Side-chain swaps in an antibody Fv against ribosomal protein eS12

The target is small ribosomal subunit protein eS12 from Trypanosoma brucei brucei.

Target sequence: AEETSLVADKVPEPAVIDAVADAMPDSLEDALRIVLMKARETNGLICGLSEVTRALDRRTAHLCVLADDCEDEEYKKLVTALAKQNNIDLVSMDEREKLAQWAGLTRMAADGSVRKTLKCSCLAVRDFGERTKALDYLLSQLQ

Starting Fv, numbered sequentially along each chain: VH: QITLKESGPTLVKPTQTLTLTCTFSGFSLSTSRLGVSWIRQPPGKALEWLALIFSAGLKQNNPSLKSRLTVTKDTSKNQVVLTMTNMDPVDTATYYCARAYGPPYFDYWGQGTLVTVSS VL: DIQMTQSPSSLSTSVGDRVTITCRASQGIYKLLAWYQQKPGKAPKLLIYEASSLQSGVASRFSGSGSGTDFTFTISSLQPEDVATYFCQQSGKGPFTFGQGTKLEIK

This is the structural model for those sequences.
């Protein structure tokens, strides 16, 4: 027996009519992927070194995702400190490319825009968009 | 058949860096619900979770040790590597790698490797 | 961090007896709890996940129940091969933490 049933009994979901894509996530990682995808659909993602830093400082971001393979150690320290200072959840990914894929930037990576996004090894979420089981799960596991 | 095996030094001196490799077979870190975790057990004591890396690269480290821990993966080799800096005798433990599933639960474990930290 | 407290710390009983071990979380973890068996010199083995679900290949005499903060692990009829230490582990919130264990012996 596989353990996908682990996630099935946790969450009351009110949006049944539009919930075809709103299944319980298979894991914390899957939850993050879904949350980023949903935020992108409502233009809720913020990219760019200055733009992410500003969003964290002004507390307009609710979640920050930082790639560990970002070579700018001072930027990573700054983002981590700002997220902590302003009580914004921070998660880490090991590769910028995977983060870009999940944020939907990989579909544009066949052009040059993904390479420009890779320079911004960090994303902030200002608007989660639709409330989903994935969002509830992700937020319950962070901290 | 799913297996995991830990490899690396069994004796390190205080302040040295420990590097352990988990080599696994029977599954791939190409699916989104699987990960590999490092967990240790000092002799006669409770298990302590150290780190987790999922198939697409989401990482979590135990915050009590986060400045000392790095976890990385090499999907093509079916390997996950733990690096732990500034070892101390209190870090003497059996170190396990385990497959993480879901929230997580740890459904398959390696046999473990005892790492002794001694002057 | 969520502290997991097991009771009792050790237990000695007879073959055929019913064994009950409890685990209490310092905060609610819903049903995100697992039970493991560990024999001396061996790695832990997952028995129960999601508080009450039996892992594939595990004998039906093992069961679990509970939600929130209070969880119970039961062996309905103790067998000689069940001599081991049993641990709970929570997945409700990182860092993921284990109980201190219950050592089970046959008297």
């Amino acid at each position: 027996a596989e353990e996908t049933s682990l996630v099935a009994d946790k969450v009351p979901e009110p949006a049944v009519i539009d919930a075809v894509a709103d299944a319980m996530p298979d894991s914390l990682e899957d939850a993050l992927r879904i949350v980023l995808m949903k935020a992108r659909e409502t233009n809720g993602l913020i990219c760019g070194l200055s733009e992410v830093t500003r969003a964290l400082d002004r507390r307009t971001a609710h979640l920050c995702v930082l790639a560990d393979d970002c070579e700018d150690e001072e930027y990573k320290k700054l983002v981590t400190a700002l997220a902590k200072q302003n009580n914004i959840d921070l998660v880490s990914m090991d590769e910028r490319e995977k983060l870009a894929q999940w944020a939907g930037l990989t579909r544009m990576a066949a052009d040059g825009s993904v390479r420009k996004t890779l320079k911004c090894s960090c994303l902030a979420v200002r608007d989660f968009g639709e409330r989903t089981k994935a969002l509830d799960y992700l937020l319950s596991q962070l901290q | 058949q799913i297996t995991l095996k830990e490899s690396g030094p069994t004796l390190v001196k205080p302040t040295q860096t420990l590097t352990l490799t988990c080599t696994f077979s029977g599954f791939s870190l190409s699916t989104s619900r699987l990960g590999v975790s490092w967990i240790r057990q000092p002799p006669g004591k409770a298990l302590e979770w150290l780190a987790l890396i999922f198939s697409a690269g989401l990482k979590q480290n135990n915050p009590s040790l986060k400045s000392r821990l790095t976890v990385t993966k090499d999907t093509s080799k079916n390997q996950v590597v733990l690096t732990m800096t500034n070892m101390d005798p209190v870090d003497t433990a059996t170190y396990y790698c385990a497959r993480a599933y879901g929230p997580p639960y740890f459904d398959y474990w390696g046999q473990g490797t005892l790492v002794t930290v001694s002057s | 961090d969520i502290q997991m407290t097991q009771s009792p710390s050790s237990l000695s009983t007879s073959v055929g007896d019913r064994v009950t071990i409890t685990c209490r979380a310092s905060q609610g973890i819903y049903k995100l709890l697992a039970w493991y068996q560990q024999k001396p010199g061996k790695a832990p083995k997952l028995l129960i996940y999601e508080a009450s679900s039996l892992q594939s290949g595990v004998a039906s005499r093992f069961s679990g129940s509970g939600s929130g903060t209070d969880f119970t692990f039961t062996i309905s009829s103790l067998q000689p091969e069940d001599v081991a230490t049993y641990f709970c582990q929570q997945s409700g919130k990182g860092p993921f933490t284990f109980g201190q264990g219950t050592k089970l012996e046959i008297k």

All structures and changes in binding described here are computed predictions, unconfirmed by measurement.

1. What does the framework swap VL Y49M do? The starting Fv has no reliable placement on the target, so the tyrosine's contacts are unknown. Result: The variant comes out ahead in the prediction and becomes the parent sequence. VL M49 makes no consistent contact with the target, leaving the gain unexplained.

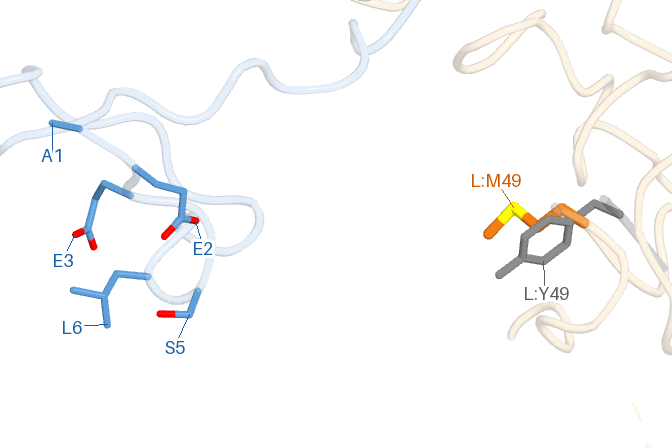
VL Y49M with target A1, E2, E3, S5 and L6, showing the old side chain in gray, the new one in orange and target residues in blue. Here and below, any dashes link polar atoms that lie close in one sampled model; some don't hold up in repeat predictions, and the text doesn't count them.

2. How does VH R33K/P103H fare? VH R33 forms a salt bridge with target D26, and the VH P103 backbone hydrogen-bonds to target Y137. Result: The pair is predicted to be advantageous and is kept. VH K33 has no lasting contact, but VH H103 lies against target D26 and Y137, hydrogen-bonding to Y137 and the P25 backbone. These contacts may outweigh the lost salt bridge, though neither swap is tested alone.

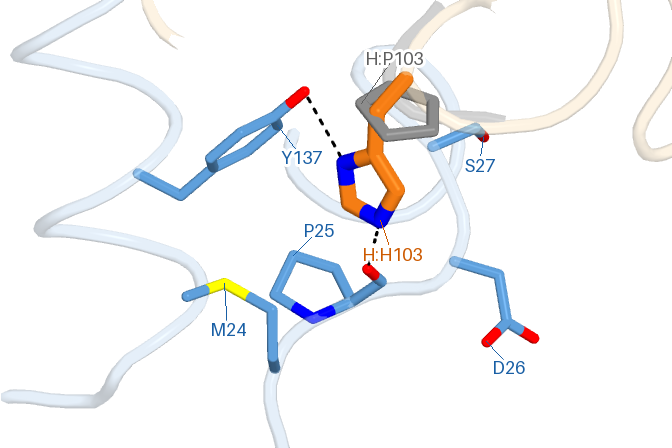
VH P103H with target M24, P25, D26, S27 and Y137.

3. What follows from VH G57Y/L58V in CDR-H2? The VH G57 backbone hydrogen-bonds to target E29 and D94, while VH L58 rests against target L28, E29, V91 and M93. Result: The variant falls far behind in the prediction and is dropped. It has no dependable pose. The loop may need glycine's flexibility, leucine's reach into the hydrophobic patch, or both.

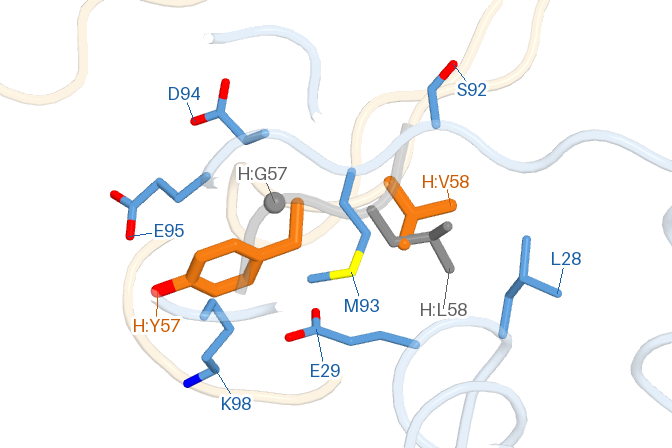
VH G57Y/L58V with target L28, E29, S92, M93 and D94.

4. Does VH F54R/H103P change anything? VH F54 touches target L28 and E29, and VH H103 engages target P25, D26 and Y137. Result: The swaps are predicted to be tolerated, with no real gain, so the parent sequence stays. VH R54 meets target S27 and E29, and the proline backbone bonds to target Y137. New contacts from VH S32 may offset the hydrogen bonds lost at VH G57.

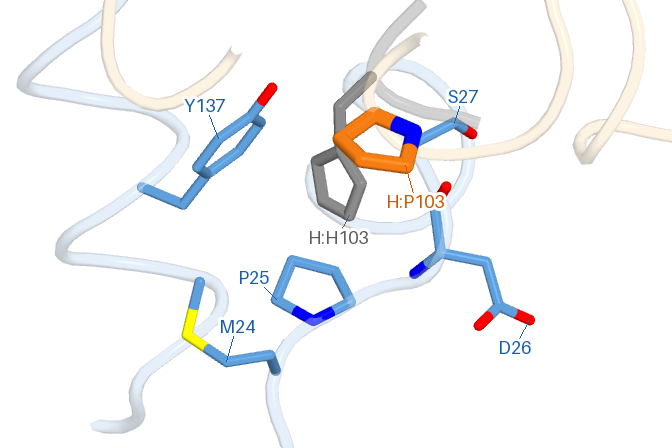
VH H103P with target P25, D26 and Y137.

5. What about VH H103I/VL G92T? The histidine hydrogen-bonds to target P25 and Y137, and the glycine backbone to target Q141. Result: This variant is predicted to bind more weakly and is set aside. VH I103 only packs against target Y137. VL T92 keeps the bond to target Q141, but VL G94 loses its own. Lost hydrogen bonding in either loop could be responsible.

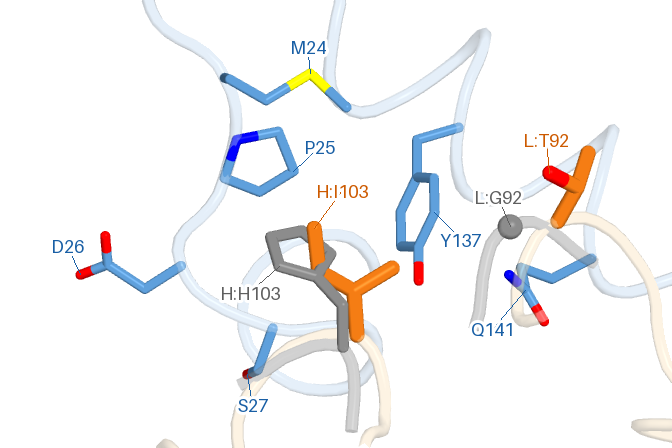
VH H103I/VL G92T with target P25, D26, Y137 and Q141.

6. How does CDR-H3 respond to VH G102K, where glycine only grazes target D26, S27 and L28? Result: Predicted binding is about the same, and the swap is not kept. The lysine leans on target D26, while VH H103 gains a backbone bond to D26 and loses its bond to target Y137, apparently an even trade.

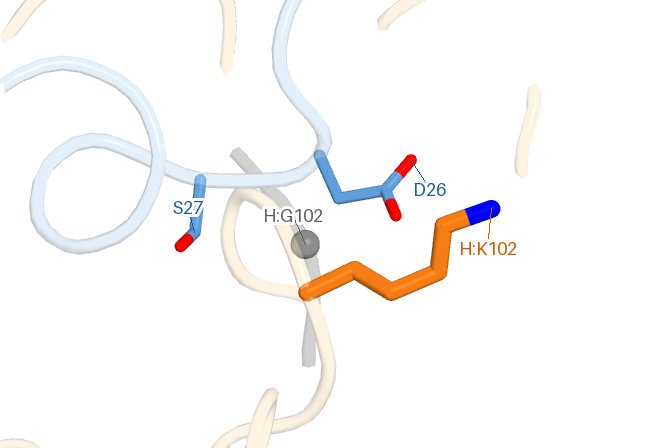
VH G102K with target D26 and S27.

7. What happens with VL Y30K/L32F, at CDR-L1 positions that have no persistent target contact? Result: The pair is computed to be favorable and enters the parent sequence. VL K30 makes no regular contact, whereas VL F32 settles against target M24 and Y137. The larger ring plausibly reaches hydrophobic surface that leucine misses, although its effect is not isolated.

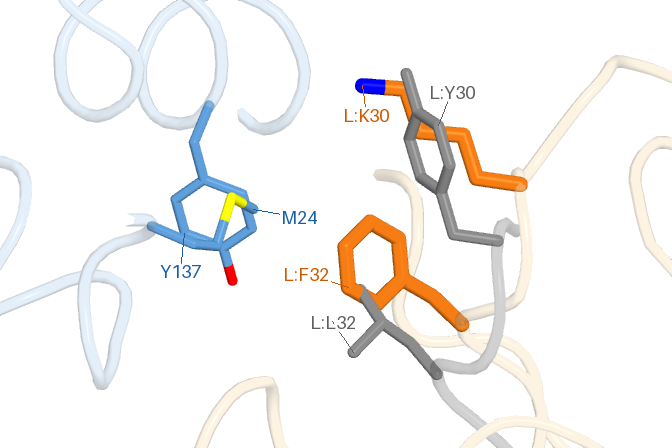
VL Y30K/L32F with target M24 and Y137.

8. Where does VH A56F/VL M49Y lead? VH A56 sits against target E29, K98 and W102, with a backbone bond to E29, and VL M49 has no stable contact. Result: The combination is predicted to be severely damaging and is discarded. No reliable pose emerges, so contacts cannot show how much is due to the bulky phenylalanine or the restored tyrosine.

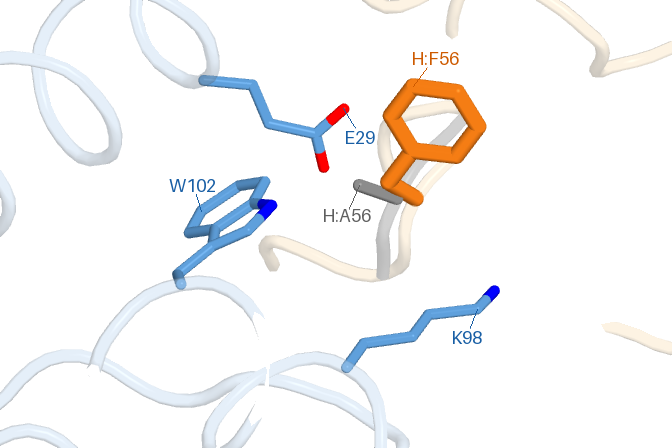
VH A56F with target E29, K98 and W102.

9. What is the effect of VH G57I/H103W? The glycine backbone bonds to target E29 and D94, and the histidine touches and hydrogen-bonds to target Y137. Result: Predicted binding is much weaker, and the parent sequence stands. The Fv cannot be placed with confidence. As in variant 3, losing glycine is a possible cause, but tryptophan may contribute.

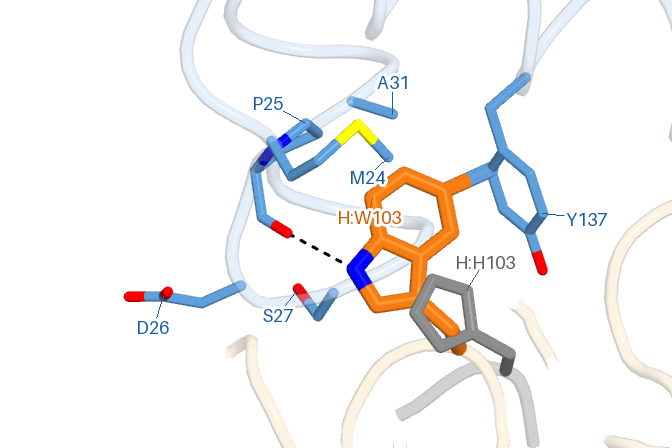
VH H103W with target M24, P25, D26 and Y137.

10. How does VH G57R/VL K93S compare? VH G57 makes its backbone bonds to target E29 and D94, and VL K93 lies against target Q143. Result: It comes out far behind in the prediction and is not retained. The pose is again uncertain. A similar loss with different accompanying swaps suggests that VH position 57 has little tolerance for a large side chain.

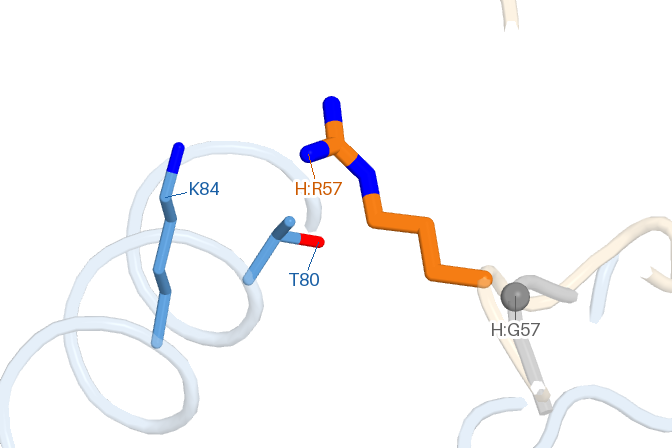
VH G57R with target T80 and K84, the parent overlaid on the variant's pose.

11. What does VH A56F do alone, replacing the alanine beside target E29, K98 and W102? Result: The swap is computed to be unfavorable, so alanine stays. The ring keeps those contacts and adds target Q101, but VH S55 loses its hydrogen bond to target E29. VH K33 gains a salt bridge to target D30 while nearing the like-charged target R33. In this loop context, the extra bulk seems to disturb its neighbors.

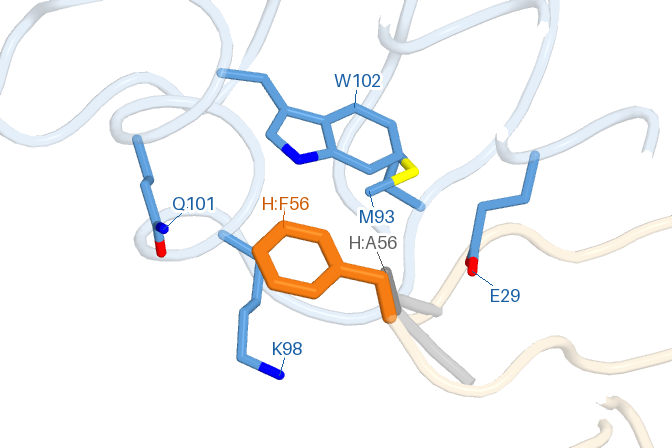
VH A56F with target E29, M93, K98, Q101 and W102.

12. What comes of VH I53H/G57Y/H103R? The isoleucine touches target D94, the glycine bonds to target E29 and D94, and the histidine bonds to target Y137. Result: The variant is predicted to bind far more weakly and is dropped. It has no trustworthy pose, which fits a need for VH G57 without clearing the other swaps.

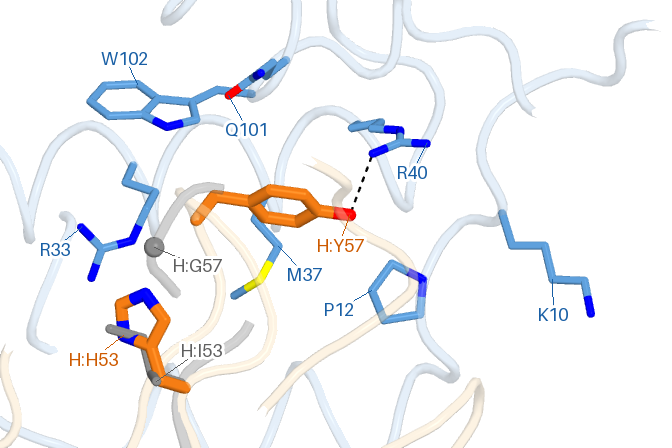
VH I53H/G57Y with target R33, M37, R40, Q101 and W102, the parent overlaid on the variant's pose.

13. How does VH K59T/G102H turn out? VH K59 forms a salt bridge with target D68, pairs backbones with S92 and touches D94, while VH G102 skims target D26 to L28. Result: The pair is predicted to be damaging and is not kept. VH T59 scarcely reaches target S92, and VH H102 bonds to the target D26 backbone. That gain probably cannot replace the lysine's charge pairing and hold on the target strand.

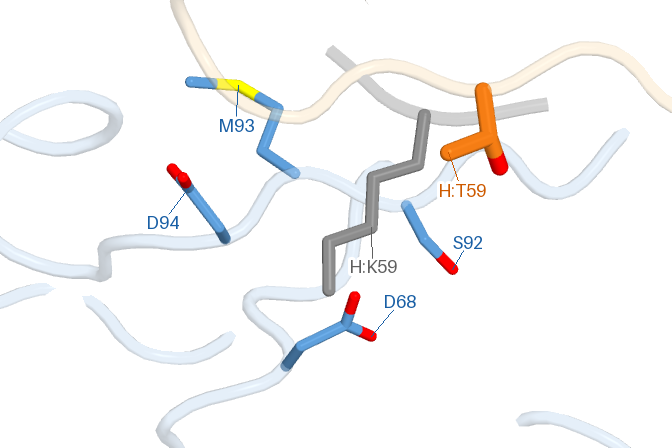
VH K59T with target D68, S92, M93 and D94.

14. What does VH F54W/A56F bring? VH F54 lies against target L28 and E29, and VH A56 against target E29, K98 and W102. Result: The variant is predicted to bind more tightly and becomes the parent sequence. VH W54 only brushes target L28, but VH F56 now meets target L28, E29 and M93 and pairs backbones with D94. Since VH A56F alone is unfavorable, tryptophan probably lets the loop sit differently.

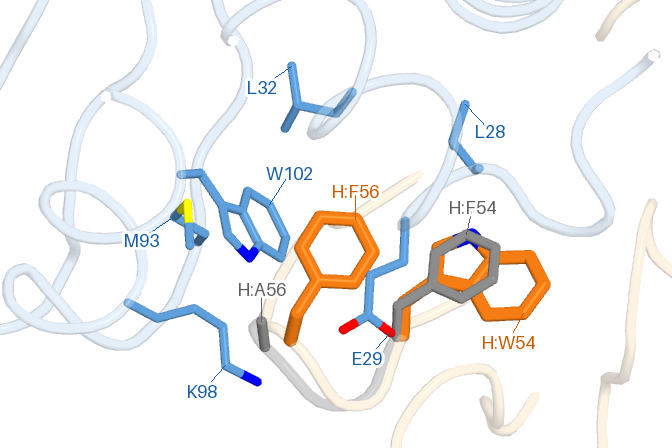
VH F54W/A56F with target L28, E29, M93, K98 and W102, the parent overlaid on the variant's pose.

15. Does the hydroxyl added by VH F56Y matter? The phenylalanine contacts target L28, E29 and M93 and bonds to the D94 backbone. Result: The variant comes out about level in the prediction and is not adopted. Tyrosine keeps the backbone bond and rests against target E29 and W102, suggesting that the ring's exact packing is not critical.

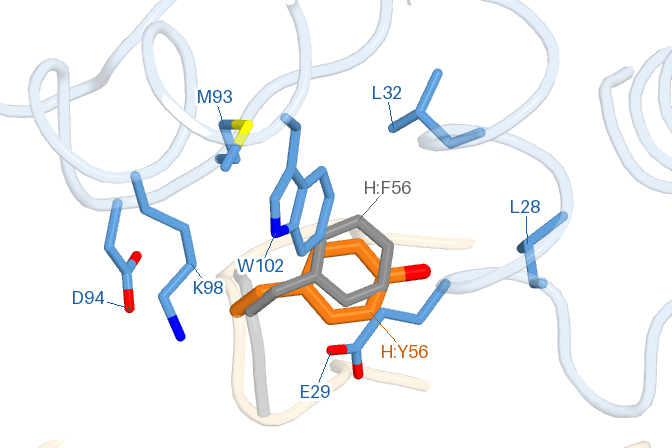
VH F56Y with target L28, E29, M93, D94 and W102.

16. What happens on making VH K33Q/H103F? The lysine touches target S27, bonds through its backbone to E29 and forms a salt bridge with D30. The histidine contacts target D26 and hydrogen-bonds to P25 and Y137. Result: The pair is computed to be favorable and is carried forward. VH Q33 stays against target S27, VH F103 covers target D26 and Y137, and VH Q60 gains a hydrogen bond to target Q141. Nonpolar packing may compensate for the lost polar bonds, but the contacts explain the gain only partly.

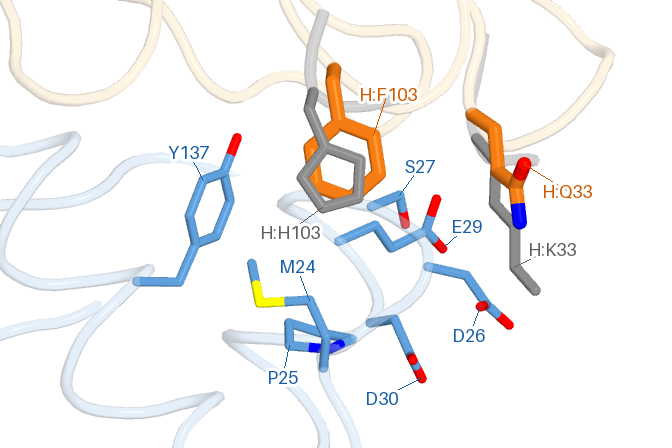
VH K33Q/H103F with target D26, S27, E29, D30 and Y137.

17. How do the smaller residues of VH Q33G/F103L fare? Glutamine touches target S27, and phenylalanine target D26 and Y137. Result: The swaps are predicted to be tolerated without benefit, leaving the parent sequence unchanged. The VH G33 backbone bonds to target E29, and VH L103 contacts target D26, S27 and Y137, so an aromatic ring seems dispensable there.

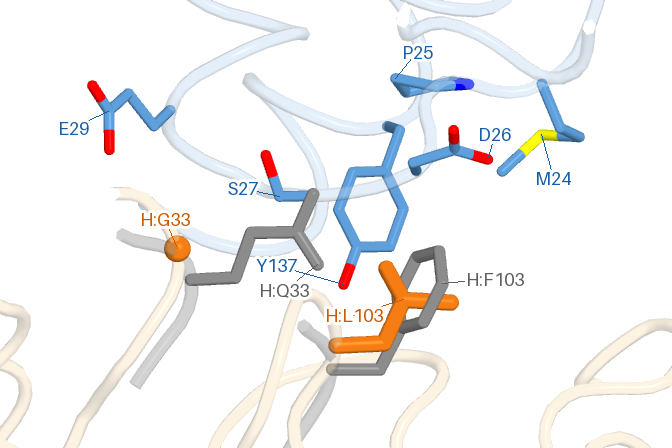
VH Q33G/F103L with target D26, S27, E29 and Y137.

18. What is the effect of VH Q33N/F56A/F103L? VH Q33 touches target S27, and VH F103 target D26 and Y137. In this parent, VH F56 rests on target E29 and W102 and bonds to the D94 backbone. Result: The variant comes out slightly ahead in the prediction and is kept. VH N33 hydrogen-bonds to target S27, and VH N33, S55 and A56 all bond to target E29. VH A56 retains the link to target D94, and VH L103 meets target Y137. Smaller side chains may let the loops close around target E29, though no single swap can be credited.

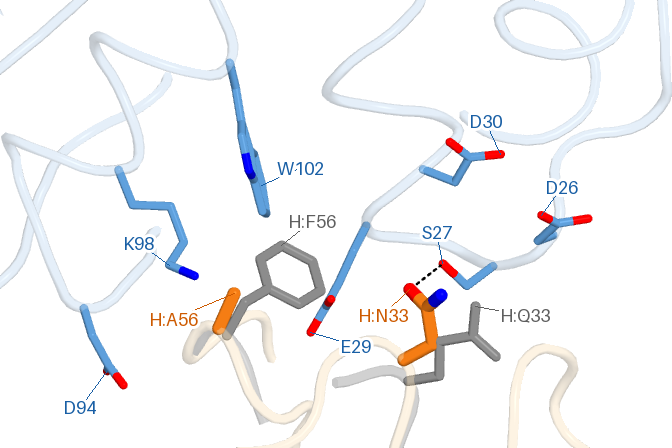
VH Q33N/F56A with target S27, E29, D94 and W102.

Variant 18 is the best design overall, far ahead of the start in the prediction and with a confidently modelled interface. It carries VH R33N/F54W/P103L and VL Y30K/L32F/Y49M.

Final sequence: VH: QITLKESGPTLVKPTQTLTLTCTFSGFSLSTSNLGVSWIRQPPGKALEWLALIWSAGLKQNNPSLKSRLTVTKDTSKNQVVLTMTNMDPVDTATYYCARAYGLPYFDYWGQGTLVTVSS VL: DIQMTQSPSSLSTSVGDRVTITCRASQGIKKFLAWYQQKPGKAPKLLIMEASSLQSGVASRFSGSGSGTDFTFTISSLQPEDVATYFCQQSGKGPFTFGQGTKLEIK

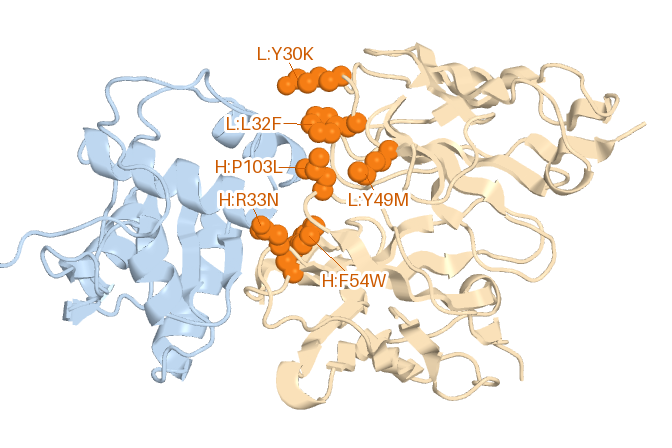
The whole final complex, with the target in pale blue, the binder in pale orange and side chains that differ from the start as orange spheres.

What does this target want from a binder? The predictions favor small or polar residues that hydrogen-bond around target S27 and E29, as VH N33, S55 and A56 do, largely through their backbones. Target D94 pairs with the VH A56 backbone and forms a salt bridge with VH K73 in the framework.

They also favor hydrophobic side chains on the neighboring surfaces: VH L58 on target L28, V91 and M93, VL F32 on target M24 and Y137, and leucine or phenylalanine at VH 103 against target Y137. Target S140 and Q141 take backbone hydrogen bonds from VL S91, G92 and G94, with VH Q60 and VL F96 also meeting Q141. Methionine is preferred to tyrosine at VL 49, for no evident structural reason.

The predictions argue most strongly against replacing VH G57, since every variant that does so falls far behind, although each carries other swaps too. They also discourage phenylalanine at VH 56 without VH W54 and, less certainly, giving up VH K59.